# Side-chain replacements in a minibinder against a surface-adhesin protein E-like domain

The binder covers a stretch of β-strands and the loops bordering them on a surface-adhesin protein E-like domain-containing protein from a Betaproteobacteria bacterium. This surface mixes nonpolar side chains, many of them valines, with small polar groups and several charged loop residues.

Target sequence: MKRLHRCLPVAMCVGLASSVALADWLRIDHAAAQNTEHHLNMATVKQTGPMSIYRQVQVLTQGAAVKKPSVASVVSLYEYDCMSAKWRMLESAGFSLPWGEGDKVVLSARSTSPPDWQTLPDTALGQPAVDLLCPSGKDD

Starting binder sequence: MTEKEKELFKKLLTSFLRFYYAAKKGENLSLEEAEKKAEEVMEKLKPSEILKFIDEDADVEFLKMLVEQLFGINLSLEEVEEFFKKYKNQ

Folding the sequences together gives this model.
Amino acid sequence: MKRLHRCLPVAMCVGLASSVALADWLRIDHAAAQNTEHHLNMATVKQTGPMSIYRQVQVLTQGAAVKKPSVASVVSLYEYDCMSAKWRMLESAGFSLPWGEGDKVVLSARSTSPPDWQTLPDTALGQPAVDLLCPSGKDD
Amino acid sequence: MTEKEKELFKKLLTSFLRFYYAAKKGENLSLEEAEKKAEEVMEKLKPSEILKFIDEDADVEFLKMLVEQLFGINLSLEEVEEFFKKYKNQ
């Protein structure tokens, strides 16, 4: 019997700190008629850009496995502009197993120049993500 | 092909071209570059020829996933499959 991926032993992490760092996935989809899950890795959130108004975040997307090429999950690095409510994809890779595991296929490579900003999508990766990542004038 | 169908097809092809160049040629196309290439391909080839080229490296499930990731559009697999059925022979 094989295990898909073993949980790394926590007890030995003193000498192998990087091997016990597990992604802390926060699901942001609401499952009304959706077969696709989106998860933010809140541990990867990074404030960047002028006056720290951007948020970089790693996003895991998974659902039905794709066979050609073999992809069961996608991990992307997105950047959000909290001032203009726009986003852009910095890089993305597909993985043959759920949860960003297995064999990797590059979907979009990081470039030396930043990509253009795009209007937010109509999915959980749009306004719901901004609401989580960005300071808002809505409530204190 | 309707204007909505042309826009969907262009998004599918743009997403595929970015993947194709990154995965197969080691080149990182910008969104604008990939859109321009998609427009050029759509001018030169019939939809059926384009879909055949895509199908060599990607199934419809993969294309749906690419478009959702790149453009943030939520598509049903049935919509993409119906689109392919409709245009694969044209």

The binder is a helical protein of 90 residues. Its helix 4 sets F62, M65 and L66 against a nonpolar patch formed by target V66, P69, V71, V74 and L107. Helix 1 lies beside target L107 and S108, and the loop carrying binder D59 pairs with the backbone of target K68.

All structures and outcomes here are computed predictions, with no experimental check. Each variant is made from, and compared with, the best design so far, called the parent.

## A23F

Replacing A23 in helix 1 with phenylalanine is predicted to diminish binding. The alanine only grazes target V106, and with the ring in its place the binder has no reliable position on the target. A bulky side chain may not fit so close to the target strand, though no clash can be confirmed. The starting design remains the parent.

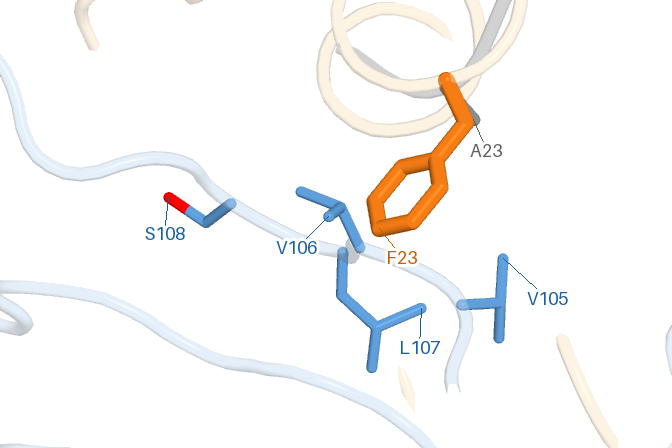
A23F laid onto the parent's pose, with the old side chain in gray, the new one in orange and target V105, V106, L107 and S108 in blue. In every panel, a dashed line is a polar contact in that particular model; the text counts only contacts that most of the models share.

## V41I

For V41I, in helix 2, the predicted effect is negative. V41 has no consistent contact with the target, yet one added carbon leaves the binding arrangement uncertain. The contacts do not explain this result, and valine stays.

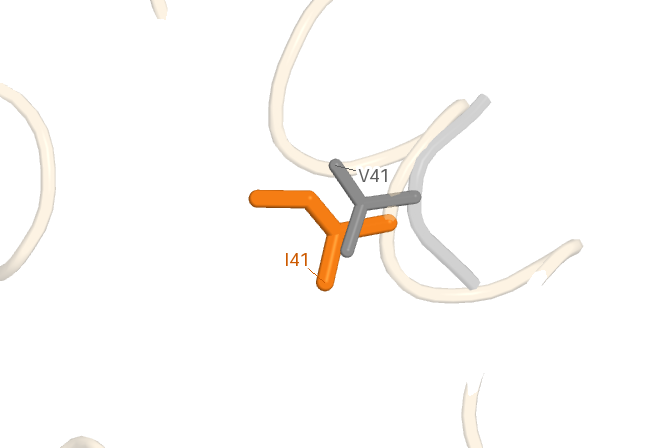
V41I in the binder, with no target residue near enough to be drawn.

## R18S and F62Y

Together, R18S in helix 1 and F62Y in helix 4 are predicted to be deleterious. In the parent, R18 hydrogen-bonds to target S108, while F62 sits among target V66, P69, V71 and L107. The variant cannot be placed with confidence. Serine may be too short to keep the bond, and a tyrosine hydroxyl may be costly to bury among nonpolar groups, but the two effects cannot be separated. Neither replacement is kept.

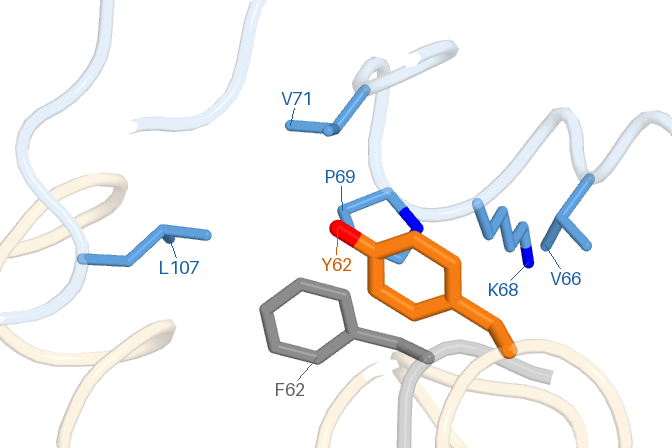
F62Y with target V66, K68, P69, V71 and L107.

## E68Y

E68Y, in helix 4, is predicted to boost binding greatly. The glutamate makes only glancing contact with target T36. The tyrosine hydrogen-bonds to target H38 and rests against H38, T123 and L125, and the backbone of binder L70 gains a hydrogen bond to target Q118. Tyrosine probably suits this partly polar site because it offers both a broad ring for packing and a hydroxyl for bonding. This variant becomes the parent.

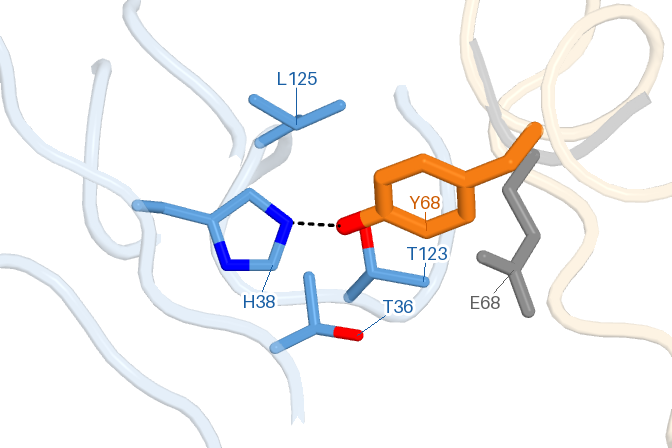
E68Y with target T36, H38, T123 and L125.

## A58D

An aspartate in place of A58, in the loop before helix 4, is predicted to be strongly deleterious. The alanine brushes target K68, so an acid might seem a natural partner, but the variant has no well-defined binding mode. The neighboring binder D59 is already acidic, and another charge may disturb the loop that pairs with the target backbone. Alanine is retained.

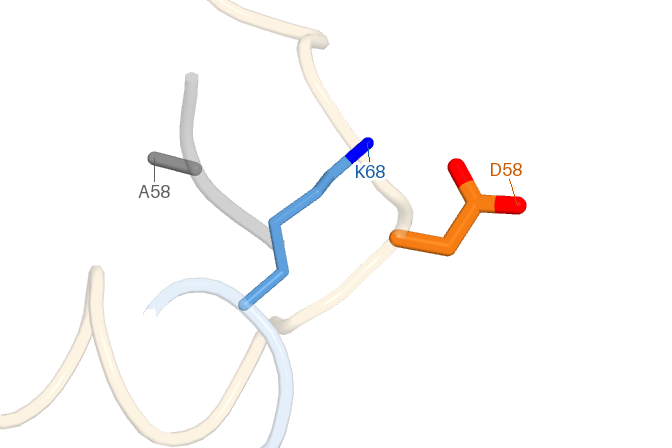
A58D laid onto the parent's pose, beside target K68.

## E61Q and M65N

The helix 4 pair E61Q and M65N has a strongly negative predicted effect. In the parent, E61 lies against target V66, and M65 against target V74 and L107. With both replaced, the binder's placement becomes unreliable. A short, polar asparagine is a plausible mismatch for those nonpolar residues, although removing the charge at position 61 could also matter. The parent is unchanged.

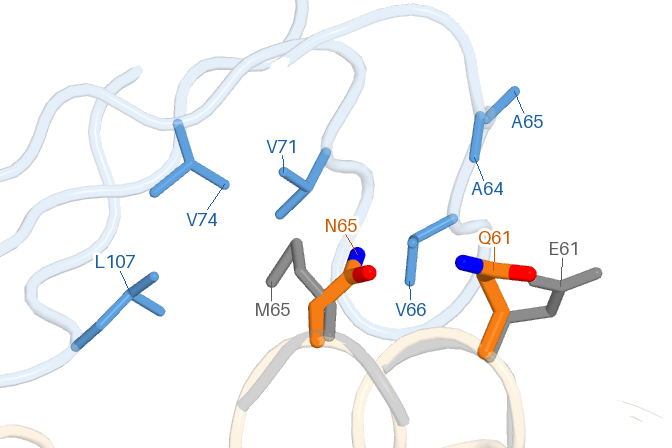
E61Q and M65N superimposed on the parent's pose, with target A64, A65, V66, V71, V74 and L107.

## E61L

On its own, E61L is predicted to diminish binding sharply. Leucine looks like a reasonable match for target V66, which the glutamate leans on, but no dependable complex emerges. Position 61 may need a side chain whose stem covers the valine while its charged tip remains in water. The replacement is dropped.

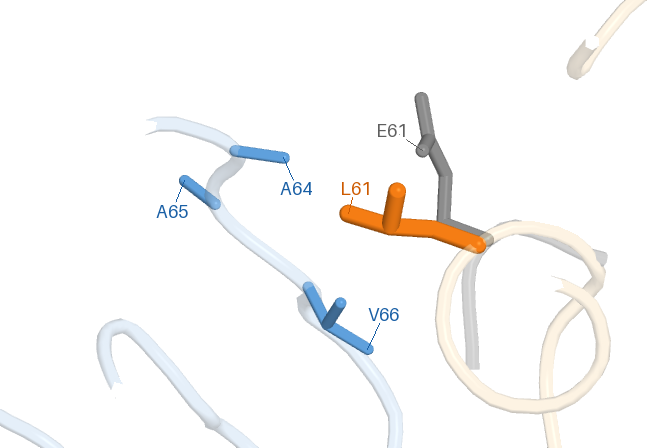
E61L laid onto the parent's pose, near target A64, A65 and V66.

## A23P and E32D

Combining A23P in helix 1 with E32D in helix 2 is predicted to be highly deleterious. In the parent, A23 skims target V106, and E32 sits near the like charge of target D116. The variant's position on the target is unresolved. Proline lacks a backbone amide hydrogen and could distort helix 1, while aspartate preserves the negative charge. Either may contribute, and neither is carried forward.

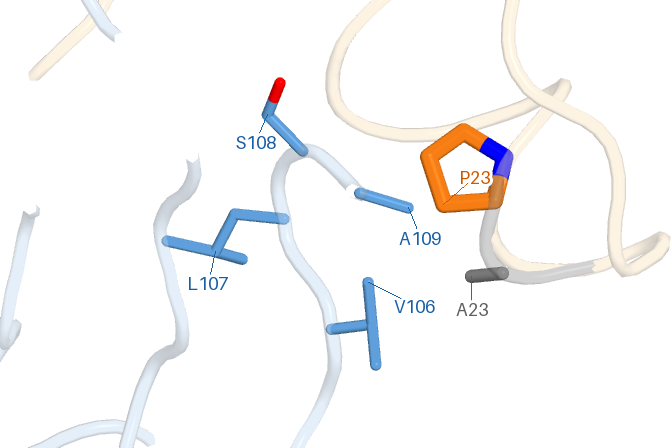
A23P overlaid on the parent's pose, with target V106, L107, S108 and A109.

## A22P and F71M

With A22P in helix 1 and F71M in helix 4, the predicted effect is large and negative. Both original residues make only light contact, A22 with target V106 through A109 and F71 with target W87, Q118 and P121. The variant has no trustworthy placement. Proline may disrupt the helix, or losing the aromatic ring may loosen the binder's own packing. The pair is discarded.

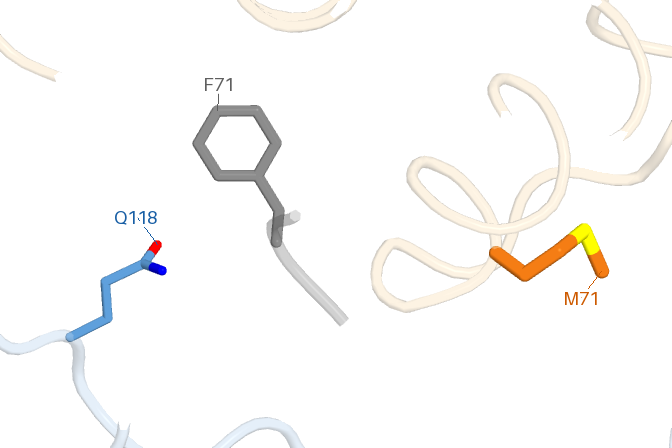
F71M laid onto the parent's pose, near target Q118.

## N28M and L70V

N28M, in the loop after helix 1, and L70V, in helix 4, are together predicted to diminish binding greatly. The parent's N28 lies along target A109, R110 and S111 and hydrogen-bonds to the R110 backbone, while the backbone of binder L70 bonds to target Q118. The new complex is too uncertain for its contacts to be read. Methionine cannot reproduce an asparagine's side-chain hydrogen bonds, and β-branched valine favors helices less than leucine does, so either could be responsible. Both are set aside.

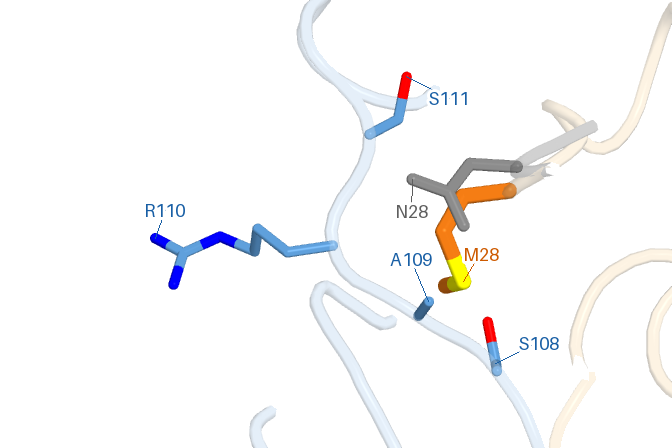
N28M superimposed on the parent's pose, with target S108, A109, R110 and S111.

## E61D

Shortening E61 to aspartate is predicted to be strongly deleterious. The glutamate reaches target V66, whereas the aspartate variant finds no settled position. Charge alone is evidently not enough. Taken with E61L, this suggests that length and charge both matter, and aspartate's weaker helix preference may add to the cost. Glutamate stays.

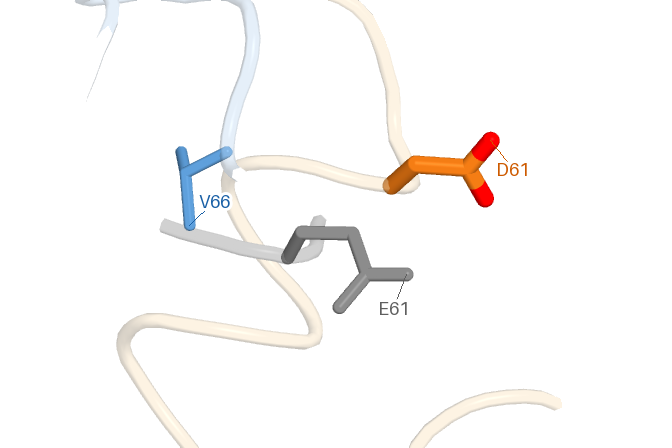
E61D overlaid on the parent's pose, beside target V66.

## M65E

The predicted effect of M65E is strongly negative. Methionine covers target V74 and L107, and with glutamate there the binder is no longer placed reliably. The likely cost is stripping water from a carboxylate on a surface that offers it no polar partner. That reading also fits the earlier variant containing M65N. The parent still carries E68Y alone.

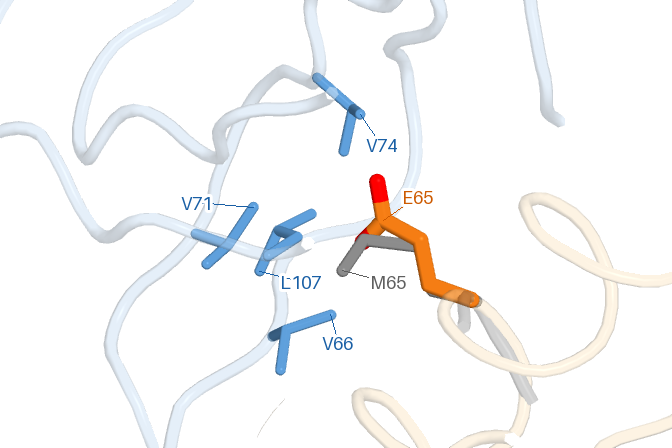
M65E laid onto the parent's pose, with target V66, V71, V74 and L107.

## L70F

Phenylalanine in place of L70 is predicted to be beneficial. The leucine's contact is a backbone hydrogen bond to target Q118, whereas the phenylalanine lies against target M89, L107 and S108. Binder L31 loses its contact with target Q118. The larger ring appears to extend the nonpolar interface enough to outweigh that loss. L70F joins E68Y in the new parent.

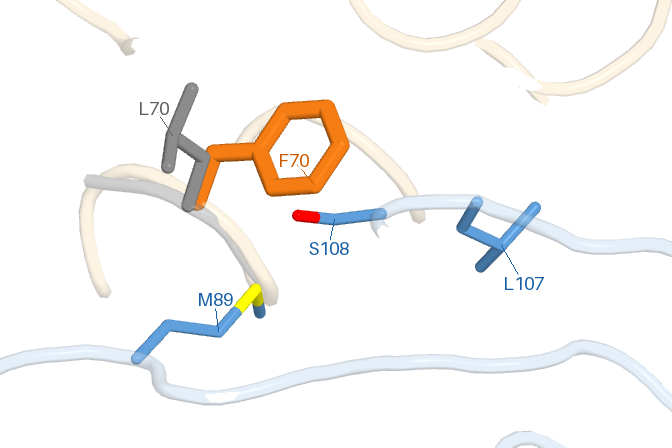
L70F with target M89, L107 and S108.

## D55S and K64V

D55S in helix 3 and K64V in helix 4 are jointly predicted to boost binding. Binder position 55 keeps its hydrogen bond to target K68, which uses the binder backbone and so does not require aspartate. K64 grazes target Q34, and V64 has no persistent target contact.

Elsewhere, binder A22 gains contact with target S108, binder F62 with target K68, and binder M65 with target V71. In exchange, binder D59 loses a hydrogen bond to the target K67 backbone, and binder E61 and Y68 lose touch with target A65 and L125, respectively. The interface may settle a little differently, but the contacts give no clear cause, and neither replacement can be credited alone. Both pass into the new parent.

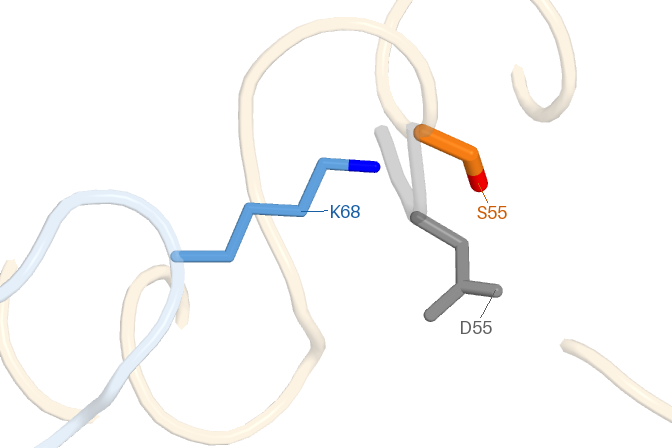
D55S beside target K68.

## F62L

F62L is predicted to diminish binding. The phenylalanine spans target V66, K68, P69, V71 and L107, while leucine reaches only V71, and the binder shifts. Binder Y68 regains target L125, and binder Q69 forms hydrogen bonds to target T61 and S76. However, binder F19, A22 and N28 lose their respective contacts with target V105, S108 and S111. The ring seems to bridge the target's loop and strand in a way the smaller leucine cannot, and F62 is retained.

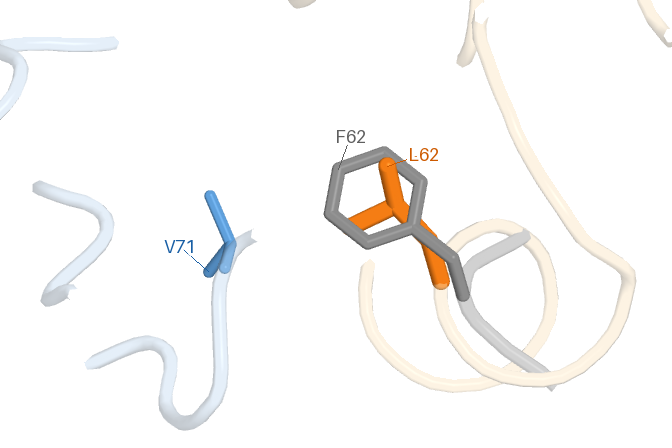
F62L near target V71, with the parent binder laid onto the variant's pose.

## M65V

Valine at position 65 is predicted to be roughly neutral. In this parent M65 touches target V71 and V74, and valine keeps only V74. Binder N28 and Q69 gain hydrogen bonds to the target A109 backbone and target S76, while binder A22 and F62 lose contact with target S108 and K68. Set beside the asparagine and glutamate variants, this suggests that nonpolar character matters more here than length. With no clear gain, the parent keeps methionine.

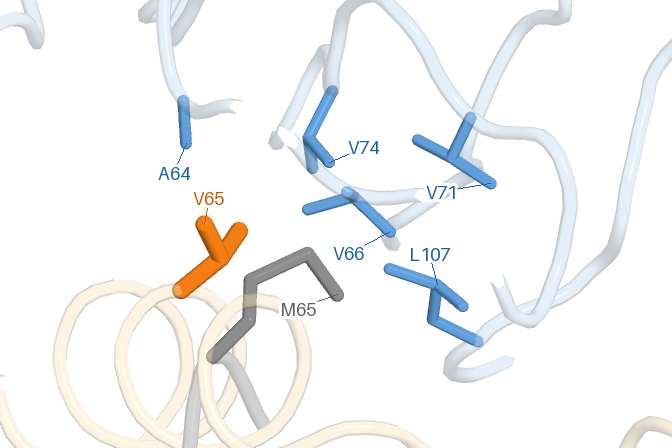
M65V with target A64, V66, V71, V74 and L107.

## F19V

For F19V, in helix 1, the predicted effect is negative. The ring covers target V105 and L107, but valine reaches only L107. Binder A22, N28 and E61 also lose contact with target S108, S111 and V66, respectively. New hydrogen bonds from binder N28 and D59 to the target backbone, and a contact between binder M65 and target T61, apparently do not compensate. A large side chain probably helps seat helix 1 along this strand. F19 stays.

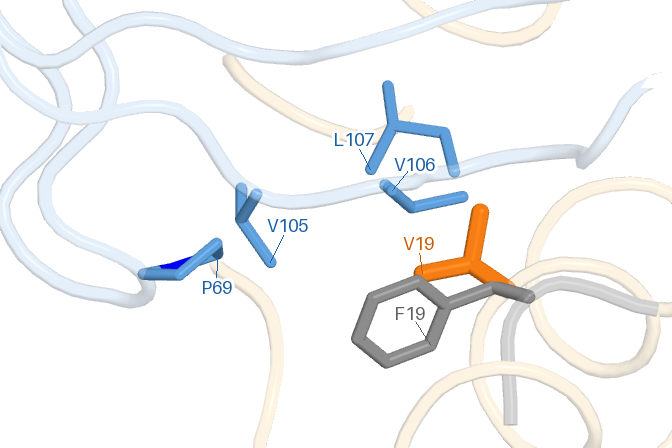
F19V with target P69, V105, V106 and L107.

## Y68G

Y68G is predicted to diminish binding severely. Glycine gives up the hydrogen bond to target H38 and the packing against H38 and T123, and makes no lasting contact of its own. Binder F19, A22 and N28 also lose contacts, although binder Q69 gains a bond to target S76. The result agrees with E68Y in pointing to the tyrosine side chain, and glycine's flexibility may further weaken helix 4. Tyrosine is kept.

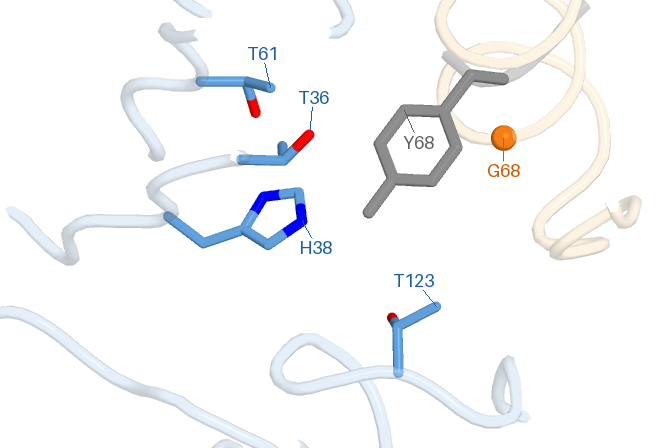
Y68G with target T36, H38, T61 and T123.

## Q69G

Replacing Q69 in helix 4 with glycine is predicted to be highly deleterious. The parent's glutamine rests on target V74, and without it the binder has no dependable placement. Its hydrogen bonds to target T61, S76 and Y78 appear in the starting design but not in this parent, so their loss is an uncertain explanation. Lost packing and a less stable helix are both plausible. The parent stands.

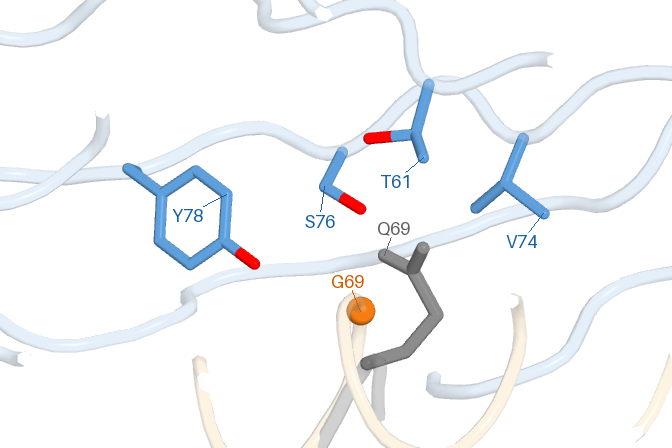
Q69G with target T61, V74, S76 and Y78.

## The final design

The best design carries D55S, K64V, Y68 from E68Y, and F70 from L70F. Together these replacements are predicted to boost binding greatly over the starting design, and the interface is modelled with confidence.

Final binder sequence: MTEKEKELFKKLLTSFLRFYYAAKKGENLSLEEAEKKAEEVMEKLKPSEILKFISEDADVEFLVMLVYQFFGINLSLEEVEEFFKKYKNQ

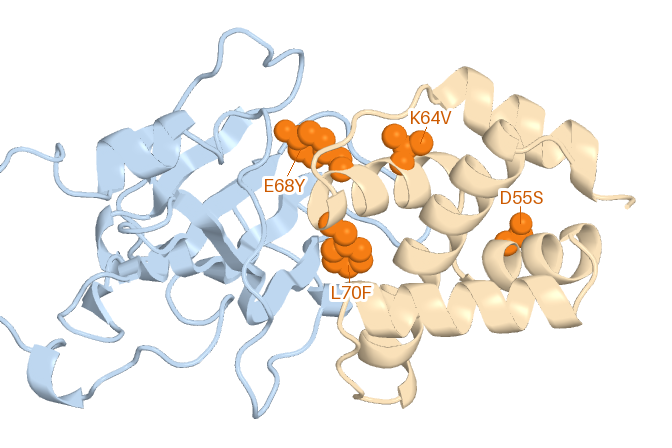
The whole final complex, with the target in pale blue, the binder in pale orange and the side chains that differ from the start as orange spheres.

## What this target wants from a binder

The predictions favor an interface carried by helix 4, with aromatic rings around a nonpolar center. Binder position 62 does best with phenylalanine, bridging the target's V66–V71 loop and L107. Position 68 favors tyrosine against target H38 and T123, and position 70 favors phenylalanine against target M89 and L107. Position 65 accepts methionine or valine over target V74. Glutamate is preferred at 61, and glutamine over glycine at 69. On helix 1, position 19 favors a large ring across target V105 and L107.

The modelled interface also uses binder L66 on target L107, binder R18 and N28 along target S108–S111, and binder S55 and D59 at target K68, though no variant tests these positions alone.

The predictions argue against shrinking the interface rings, adding negative charge at binder 58 or 65, putting leucine or aspartate at 61, and placing glycine at 68 or 69. Bulk at 23 is also disfavored, as are the paired replacements that put proline in helix 1. Positions away from the interface deserve care too, since even the conservative V41I is predicted to diminish binding.